The starting design was a 112-residue nanobody directed against a transcriptional regulator from Oxalobacteraceae. Every pose and outcome described here came from computational prediction, and none was measured.

Target sequence: MYSYKFDFKLPRMETSIEKACRLLGGQTELADKVGVTPQAVQQWVARKSAPAERCLAIEDATGGAVSRFDLRPDIYGQPA

Starting nanobody: EVQLVESGGGLVQAGGSLRLSCVASGIAVSDHDLAWYRQPPGNERDWVATIHGDITIYADSVKGRFTVSRDNAKNTLYLQMNSLEPEDTATYYCWDLNNDIWGQGTLVTVSS

Here is the predicted structure of the unmutated complex.
């Protein structure tokens, strides 16, 4: 596989945690619904990963629009 | 060109109801994530509600009082506001989250 320098059309994909923030009006709003600090959510966004123990709260906060399967497929797998 | 046009704002007494409309052009409201935001006088914009497919999500301050819906035939997003309170006074904006585009807003004033 050649270097990404030769593939200028790679799409930028919104991560699941970024989508959760977008649907809830921002990082502070997600933090309030989950019961964490905005700084914790900022770290999740930067790492592109939510902690396993927060996935169900995030799913509930978004009404299921972002599920635990979207957030941590390495833990929950893919839904059937 | 994507355009969103809000309407239905006005003066209402506390406890009253209003329905806001957001008529879209250049997109199909059924295909986009859409939101209502509001800006109280002299304050920053606050998120009110989001619709994602059949899922609706509300800020805690409006949950149970406000309802978002769509009319795909009219390409229109609605915000039904019940049990209005003076703190609901704001300019309300419809927002296309996929394109990051918003309308001109419609002013809602709730008097005590």
């Amino acid at each position: 596989m050649y270097s990404y320098k030769f593939d200028f059309k790679l799409p930028r994909m919104e991560t699941s945690i970024e989508k959760a923030c977008r649907l809830l009006g921002g990082q502070t709003e997600l933090a309030d619904k989950v019961g964490v600090t905005p700084q914790a959510v900022q770290q999740w966004v930067a790492r592109k990963s939510a902690p396993a123990e927060r996935c169900l709260a995030i799913e509930d906060a978004t009404g299921g629009a972002v599920s635990r399967f979207d957030l941590r497929p390495d833990i929950y797998g893919q839904p059937a | 060109e994507v355009q969103l046009v809000e309407s239905g704002g006005g003066l209402v007494q506390a406890g009253g109801s209003l329905r806001l409309s957001c008529v879209a052009s250049g997109i199909a409201v059924s295909d986009h994530d859409l939101a209502w935001y509001r800006q109280p006088p002299g304050n920053e914009r606050d998120w009110v509600a989001t619709i994602h497919g059949d899922i609706t999500i509300y800020a805690d301050s409006v949950k149970g009082r406000f309802t978002v819906s769509r009319d795909n035939a009219k390409n229109t997003l609605y915000l039904q506001m019940n049990s209005l309170e003076p703190e609901d006074t704001a300019t309300y904006y419809c927002w296309d989250l996929n394109n990051d585009i918003w309308g001109q807003g419609t002013l809602v004033t709730v008097s005590s």

Numbering runs sequentially along each chain, not by an antibody scheme. The nanobody met the target mainly through CDR2 and the adjoining framework. Its T50 hydrogen-bonded to the backbone of target L23, a helical residue whose side chain was flanked by binder D33, T50 and H52. Binder I57 rested on target L24 and T62, I55 on the G63–A65 loop, and W47 on L24, G25, E29 and K33. Binder D33 and D60 formed salt bridges with target R22 and K33, respectively. Binder Y58 also reached K33 through a backbone hydrogen bond, and L97 lay against R22.

The first step, D33->G/I57->L, gave a variant predicted to associate far less readily than the starting design, and it had no reliable pose. Glycine removed the CDR1 side chain that had met target R22 and L23, while leucine reshaped the contact with L24 and T62. This step alone could not apportion the blame.

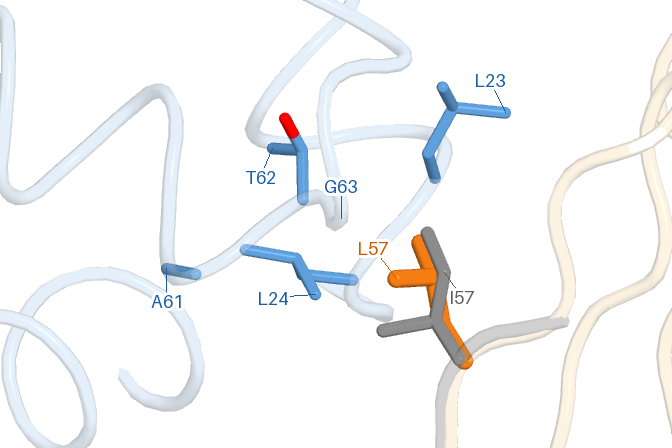
I57->L on the earlier pose near target L23, L24 and T62, with the old side chain gray, the new one orange and target residues blue. In every panel, a dashed line is a polar contact in that particular model; the text counts only contacts that most of the models share.

Against the incumbent, still the starting design, T50->Y/L97->D was expected to lose heavily on binding. No settled pose emerged. Tyrosine put a large ring where threonine had bonded to the target backbone, and aspartate replaced the CDR3 leucine lying against target R22.

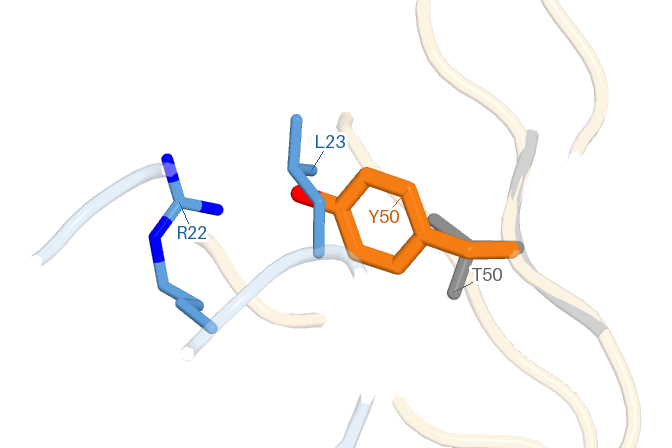
T50->Y on the earlier pose, beside target R22 and L23.

With I57->L/N99->D, modelled engagement strengthened, and this variant became the incumbent. Leucine kept the contacts with target L24 and T62 and added L23, while binder position 99 made no steady contact before or after. A better hydrophobic fit was the plausible cause, although the added charge may have contributed. The result also cast suspicion on D33->G in the first step.

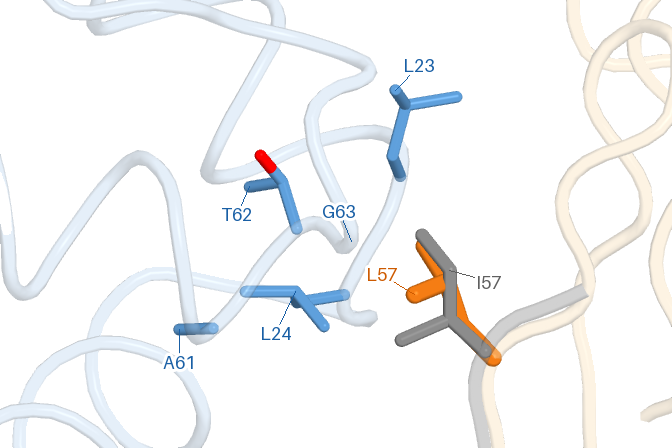
I57->L among target L23, L24, A61, T62 and G63.

The computed effect of T50->F/D100->F was strongly unfavorable, leaving no dependable pose. Binder D100 had made no steady contact, so the likelier culprit was the ring at 50, which could not supply threonine's hydrogen bond to target L23.

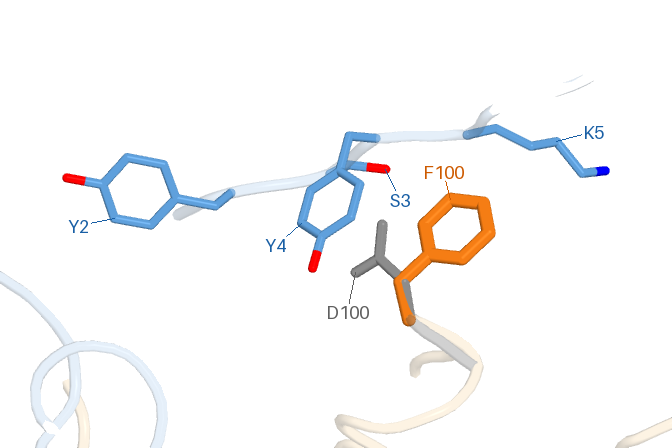
D100->F on the earlier pose, with target Y2, S3, Y4 and K5.

Set against the incumbent, D33->V/I55->T was predicted to be far inferior and could not be placed with confidence. Valine gave up the charge that paired with target R22, and threonine brought a smaller, polar group to the G63–A65 loop.

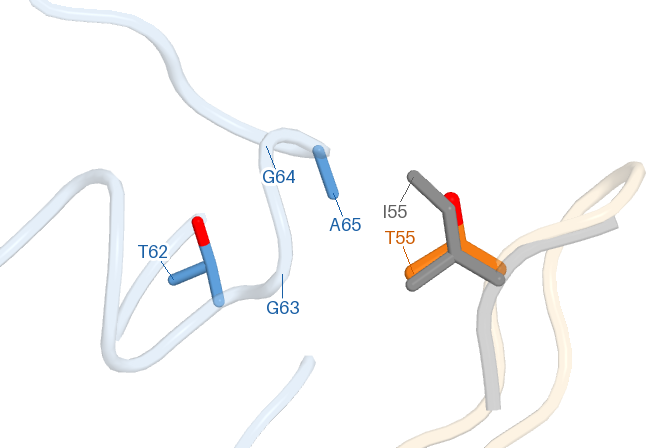
I55->T on the earlier pose, beside target T62 through A65.

The single mutation T50->I was predicted to bind much worse, again without a trustworthy pose. Isoleucine branches like threonine but is larger and has no hydroxyl, which suggested that hydrophobic contact with target L23 was not enough here.

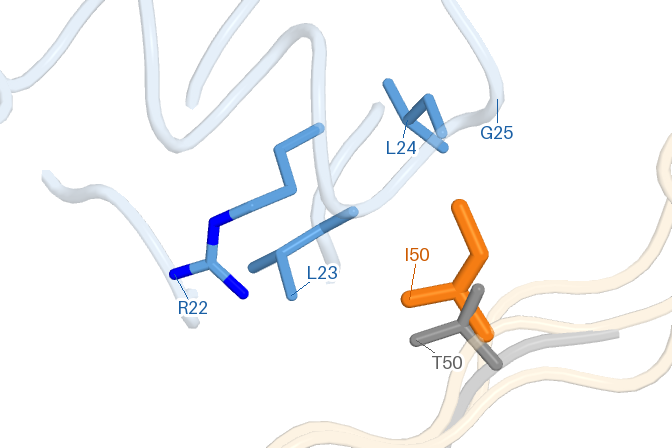
T50->I on the earlier pose, beside target R22 through G25.

The T50->S variant was modelled as associating about as readily as the incumbent, which was retained. Serine preserved both the hydrogen bond and the packing at target L23, supporting the need for a small hydroxyl side chain. Elsewhere, binder L97 gained a backbone hydrogen bond to target R22 and contact with L23, while D33 lost its salt bridge and W47 and Y58 let go of target K33.

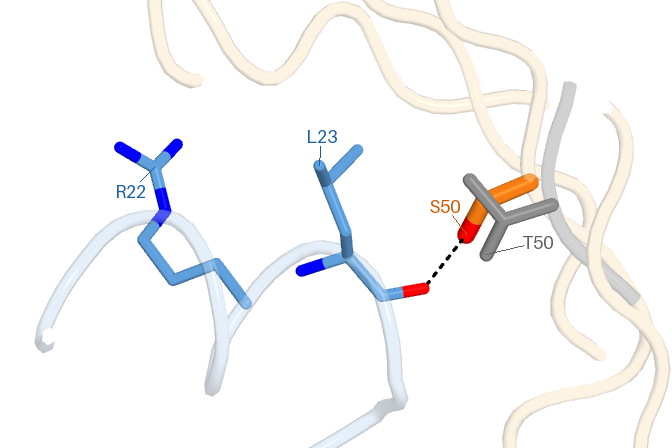
T50->S beside target R22 and L23.

On its own, I55->T likely lost on binding. Threonine still touched target G63 but no longer reached A65. Glycine and alanine offer a shallow surface, which the longer, nonpolar isoleucine presumably covered better.

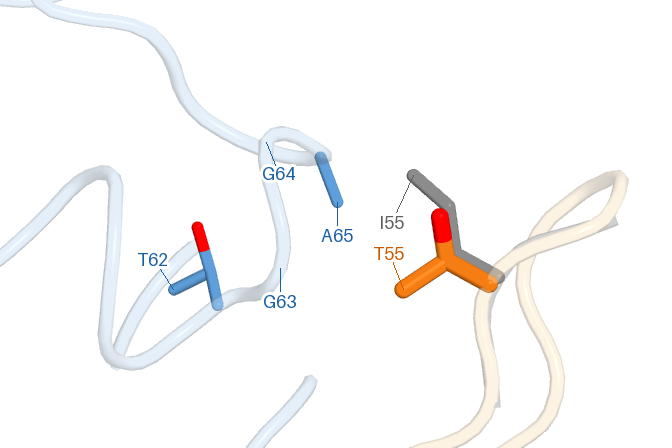
I55->T against target T62, G63, G64 and A65.

Predicted engagement faded sharply with T50->G/L57->A, and no firm pose remained. Together these truncations removed the hydroxyl at the target backbone and most of the side chain covering target L23, L24 and T62.

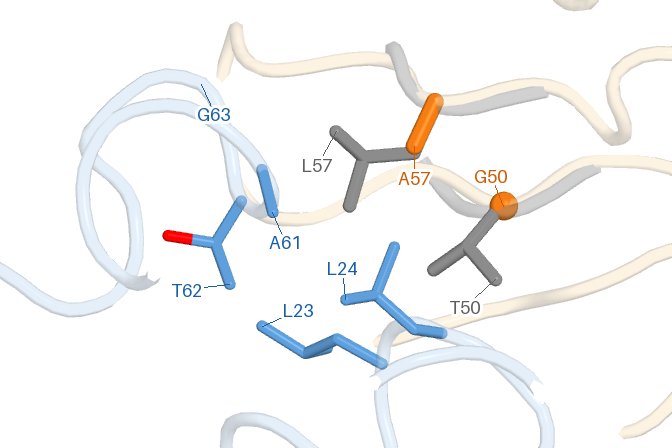
L57->A and T50->G on the earlier pose, near target L23, L24 and T62.

The mutation A59->R was computed to be roughly neutral and was not kept. Alanine had only grazed target E29, whereas arginine formed a salt bridge with it. The bridge from binder D33 to target R22 disappeared, however, so one ion pair may simply have offset another.

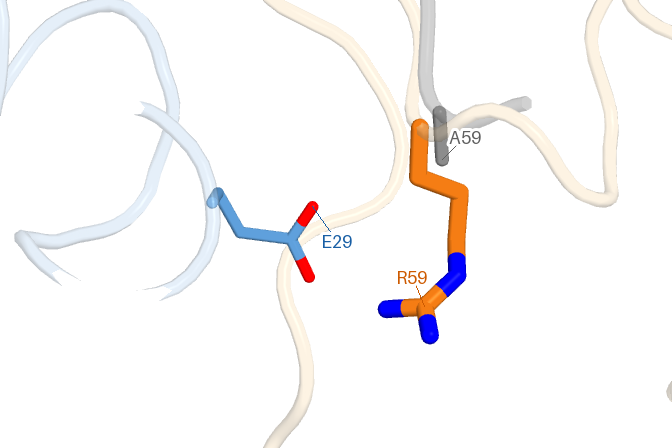
A59->R beside target E29.

The I55->T/L57->I variant proved far inferior in predicted binding, with an uncertain pose. Since I55->T alone had cost less, restoring isoleucine at 57 appeared to add to the damage, consistent with leucine fitting better against target L23, L24 and T62.

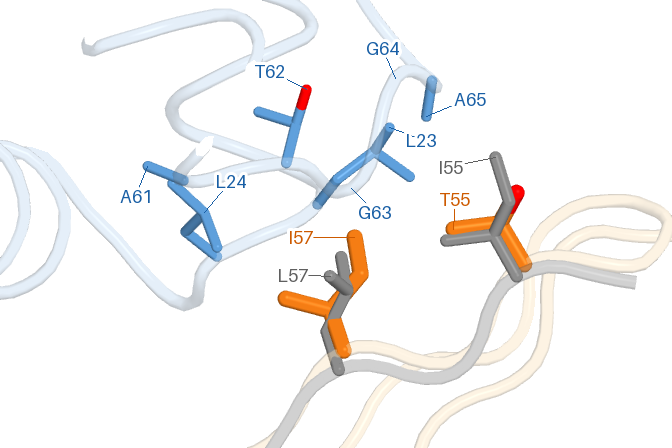
L57->I and I55->T near target L23, L24 and A61 through A65.

T50->L was expected to bind much more weakly and yielded no convincing pose. Like isoleucine, leucine added bulk while forfeiting the side-chain hydrogen bond to target L23.

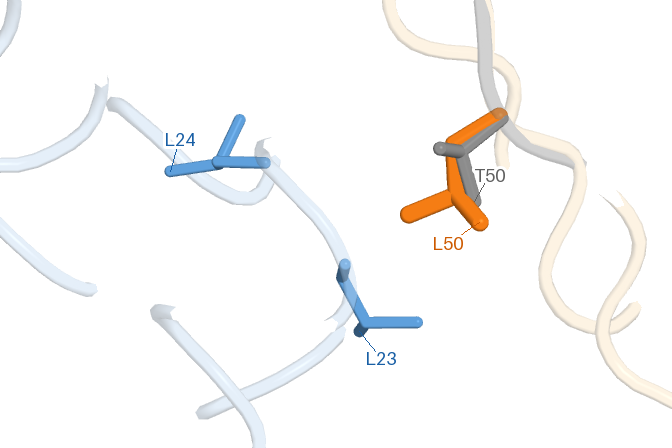
T50->L on the earlier pose, beside target L23 and L24.

The I55->L/Y58->G variant was predicted to associate far less readily than the incumbent. Leucine still lay on target G63 and A65, and glycine kept the backbone hydrogen bond to target K33, so the contacts did not explain the loss. Glycine may have loosened CDR2, but neither mutation was tested alone.

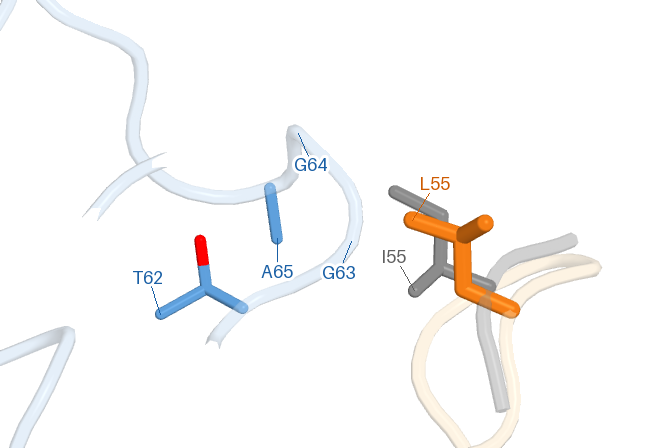
I55->L against target T62 through A65.

T50->E likely lost by a wide margin, and its pose was unresolved. Polarity alone evidently could not replace threonine. Glutamate is long and charged, and it cannot ordinarily donate a hydrogen bond to the backbone of target L23.

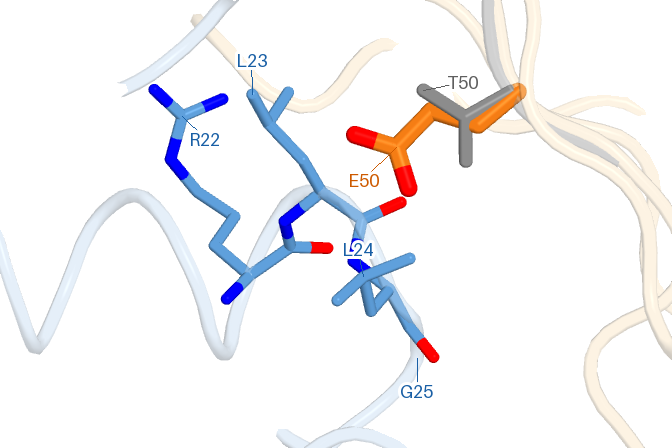
T50->E on the earlier pose, beside target R22 through G25.

Modelled engagement fell steeply with D33->L/L57->R, which had no credible pose. The pair removed the binder's acid facing target R22 and put a charge onto the largely nonpolar patch of L23, L24 and T62. Either change could have been responsible.

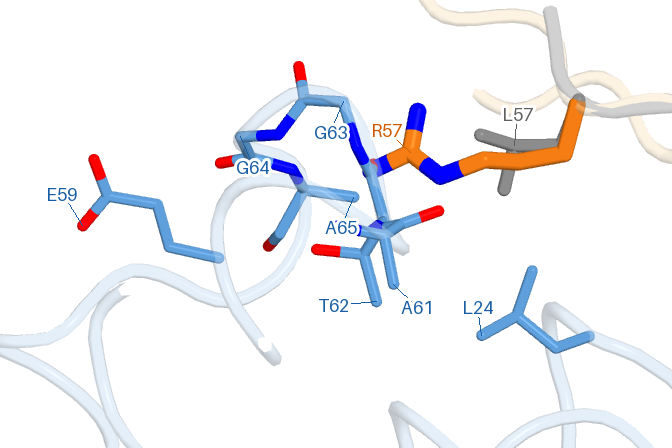
L57->R on the earlier pose, near target L24, E59 and A61 through A65.

The predicted effect of A59->T/N98->D was favorable, and both mutations passed into the new incumbent. Each turned a glancing contact into a polar interaction: threonine hydrogen-bonded to target E29, and aspartate formed a salt bridge with target R22. Their separate contributions were not established.

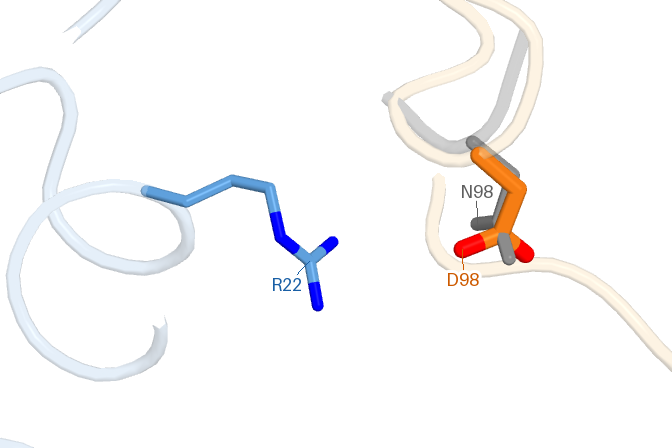
N98->D beside target R22.

Compared with this incumbent, L57->V/L97->N was computed to be far inferior and lacked a reliable pose. Valine shortened the side chain covering target L23, L24 and T62. Binder L97 had by then only brushed R22 and L23, making position 57 the more likely source of the loss.

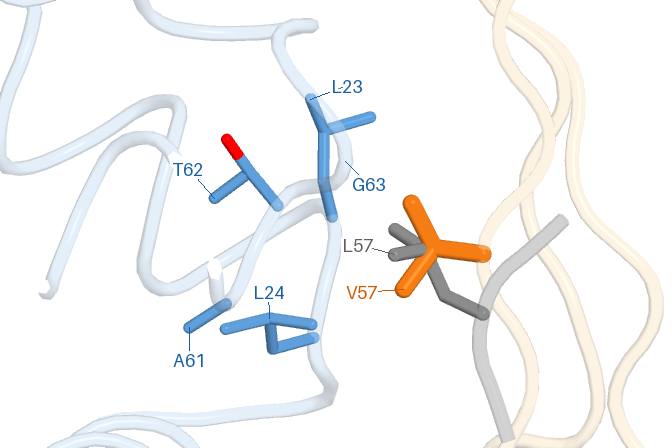
L57->V among target L23, L24, A61, T62 and G63.

L97->W was predicted to bind better and became the incumbent. Tryptophan lay against target R12, E14 and R22 and made a backbone hydrogen bond to R12. Its broad ring probably suited the long side chains and flat charged groups of the arginines. Binder D33 and W95 also gained packing on R22, and D100 on R12, while D33 left target L23 and W47 and Y58 lost their hold on K33.

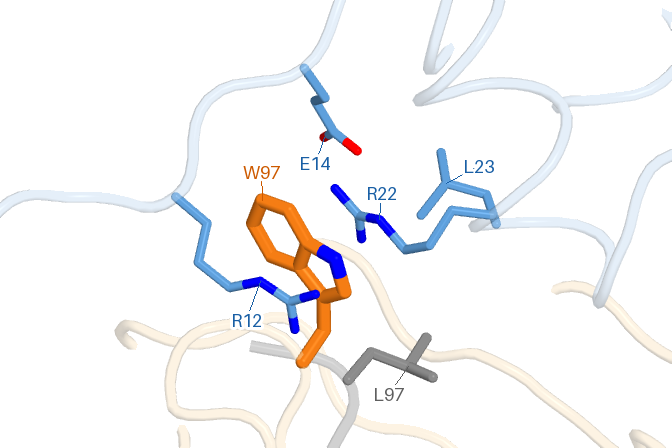
L97->W among target R12, E14, R22 and L23.

The L57->E variant was modelled as associating far less readily, with no secure pose. A carboxylate replaced the leucine on target L23, L24 and T62, where shedding water from a charge would presumably be costly.

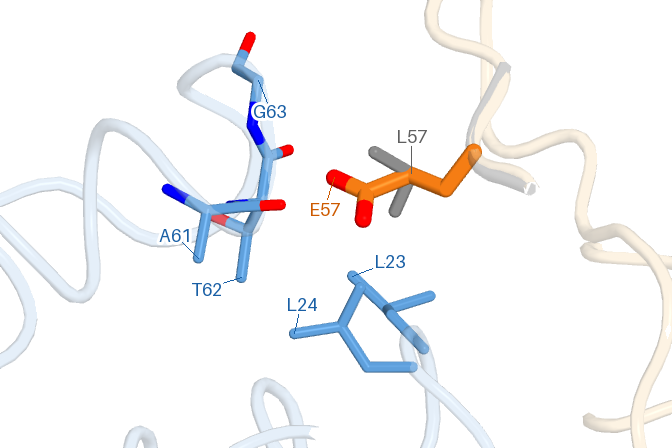
L57->E on the earlier pose, near target L23, L24 and T62.

The best design overall carried I57->L/A59->T/L97->W/N98->D/N99->D. It had a confidently modelled interface and was predicted to bind far better than the starting nanobody.

Final nanobody: EVQLVESGGGLVQAGGSLRLSCVASGIAVSDHDLAWYRQPPGNERDWVATIHGDITLYTDSVKGRFTVSRDNAKNTLYLQMNSLEPEDTATYYCWDWDDDIWGQGTLVTVSS

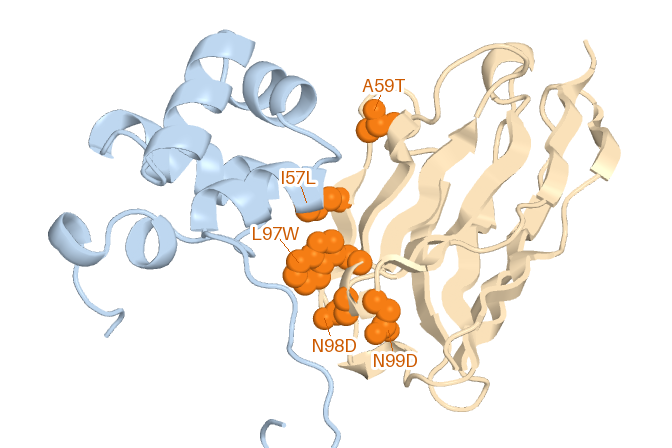
The final complex, with the target pale blue, the binder pale orange and the side chains that differ from the start shown as orange spheres.

The predictions favored a close-fitting core around target L23 and L24, supported by binder W47 and H52. Binder position 50 needed a small hydroxyl side chain, threonine or serine, to bond to the L23 backbone. Leucine was preferred at 57 for the L23, L24 and T62 patch, and isoleucine at 55 for the G63–A65 loop.

Around that core, the favored design met the target's charged residues with complementary groups: D33 at R22, T59 at E29, D60 at K33 and D100 at R12. Tryptophan at 97 extended the interface across R12, E14 and R22. Aspartate at 98 arrived with a gain, although its salt bridge was not among the final steady contacts.

The predictions argued against bulk or charge at 50, charge at 57 and threonine at 55. Shortening residue 57 and replacing D33 or Y58 also fared poorly, though only in combination with other mutations.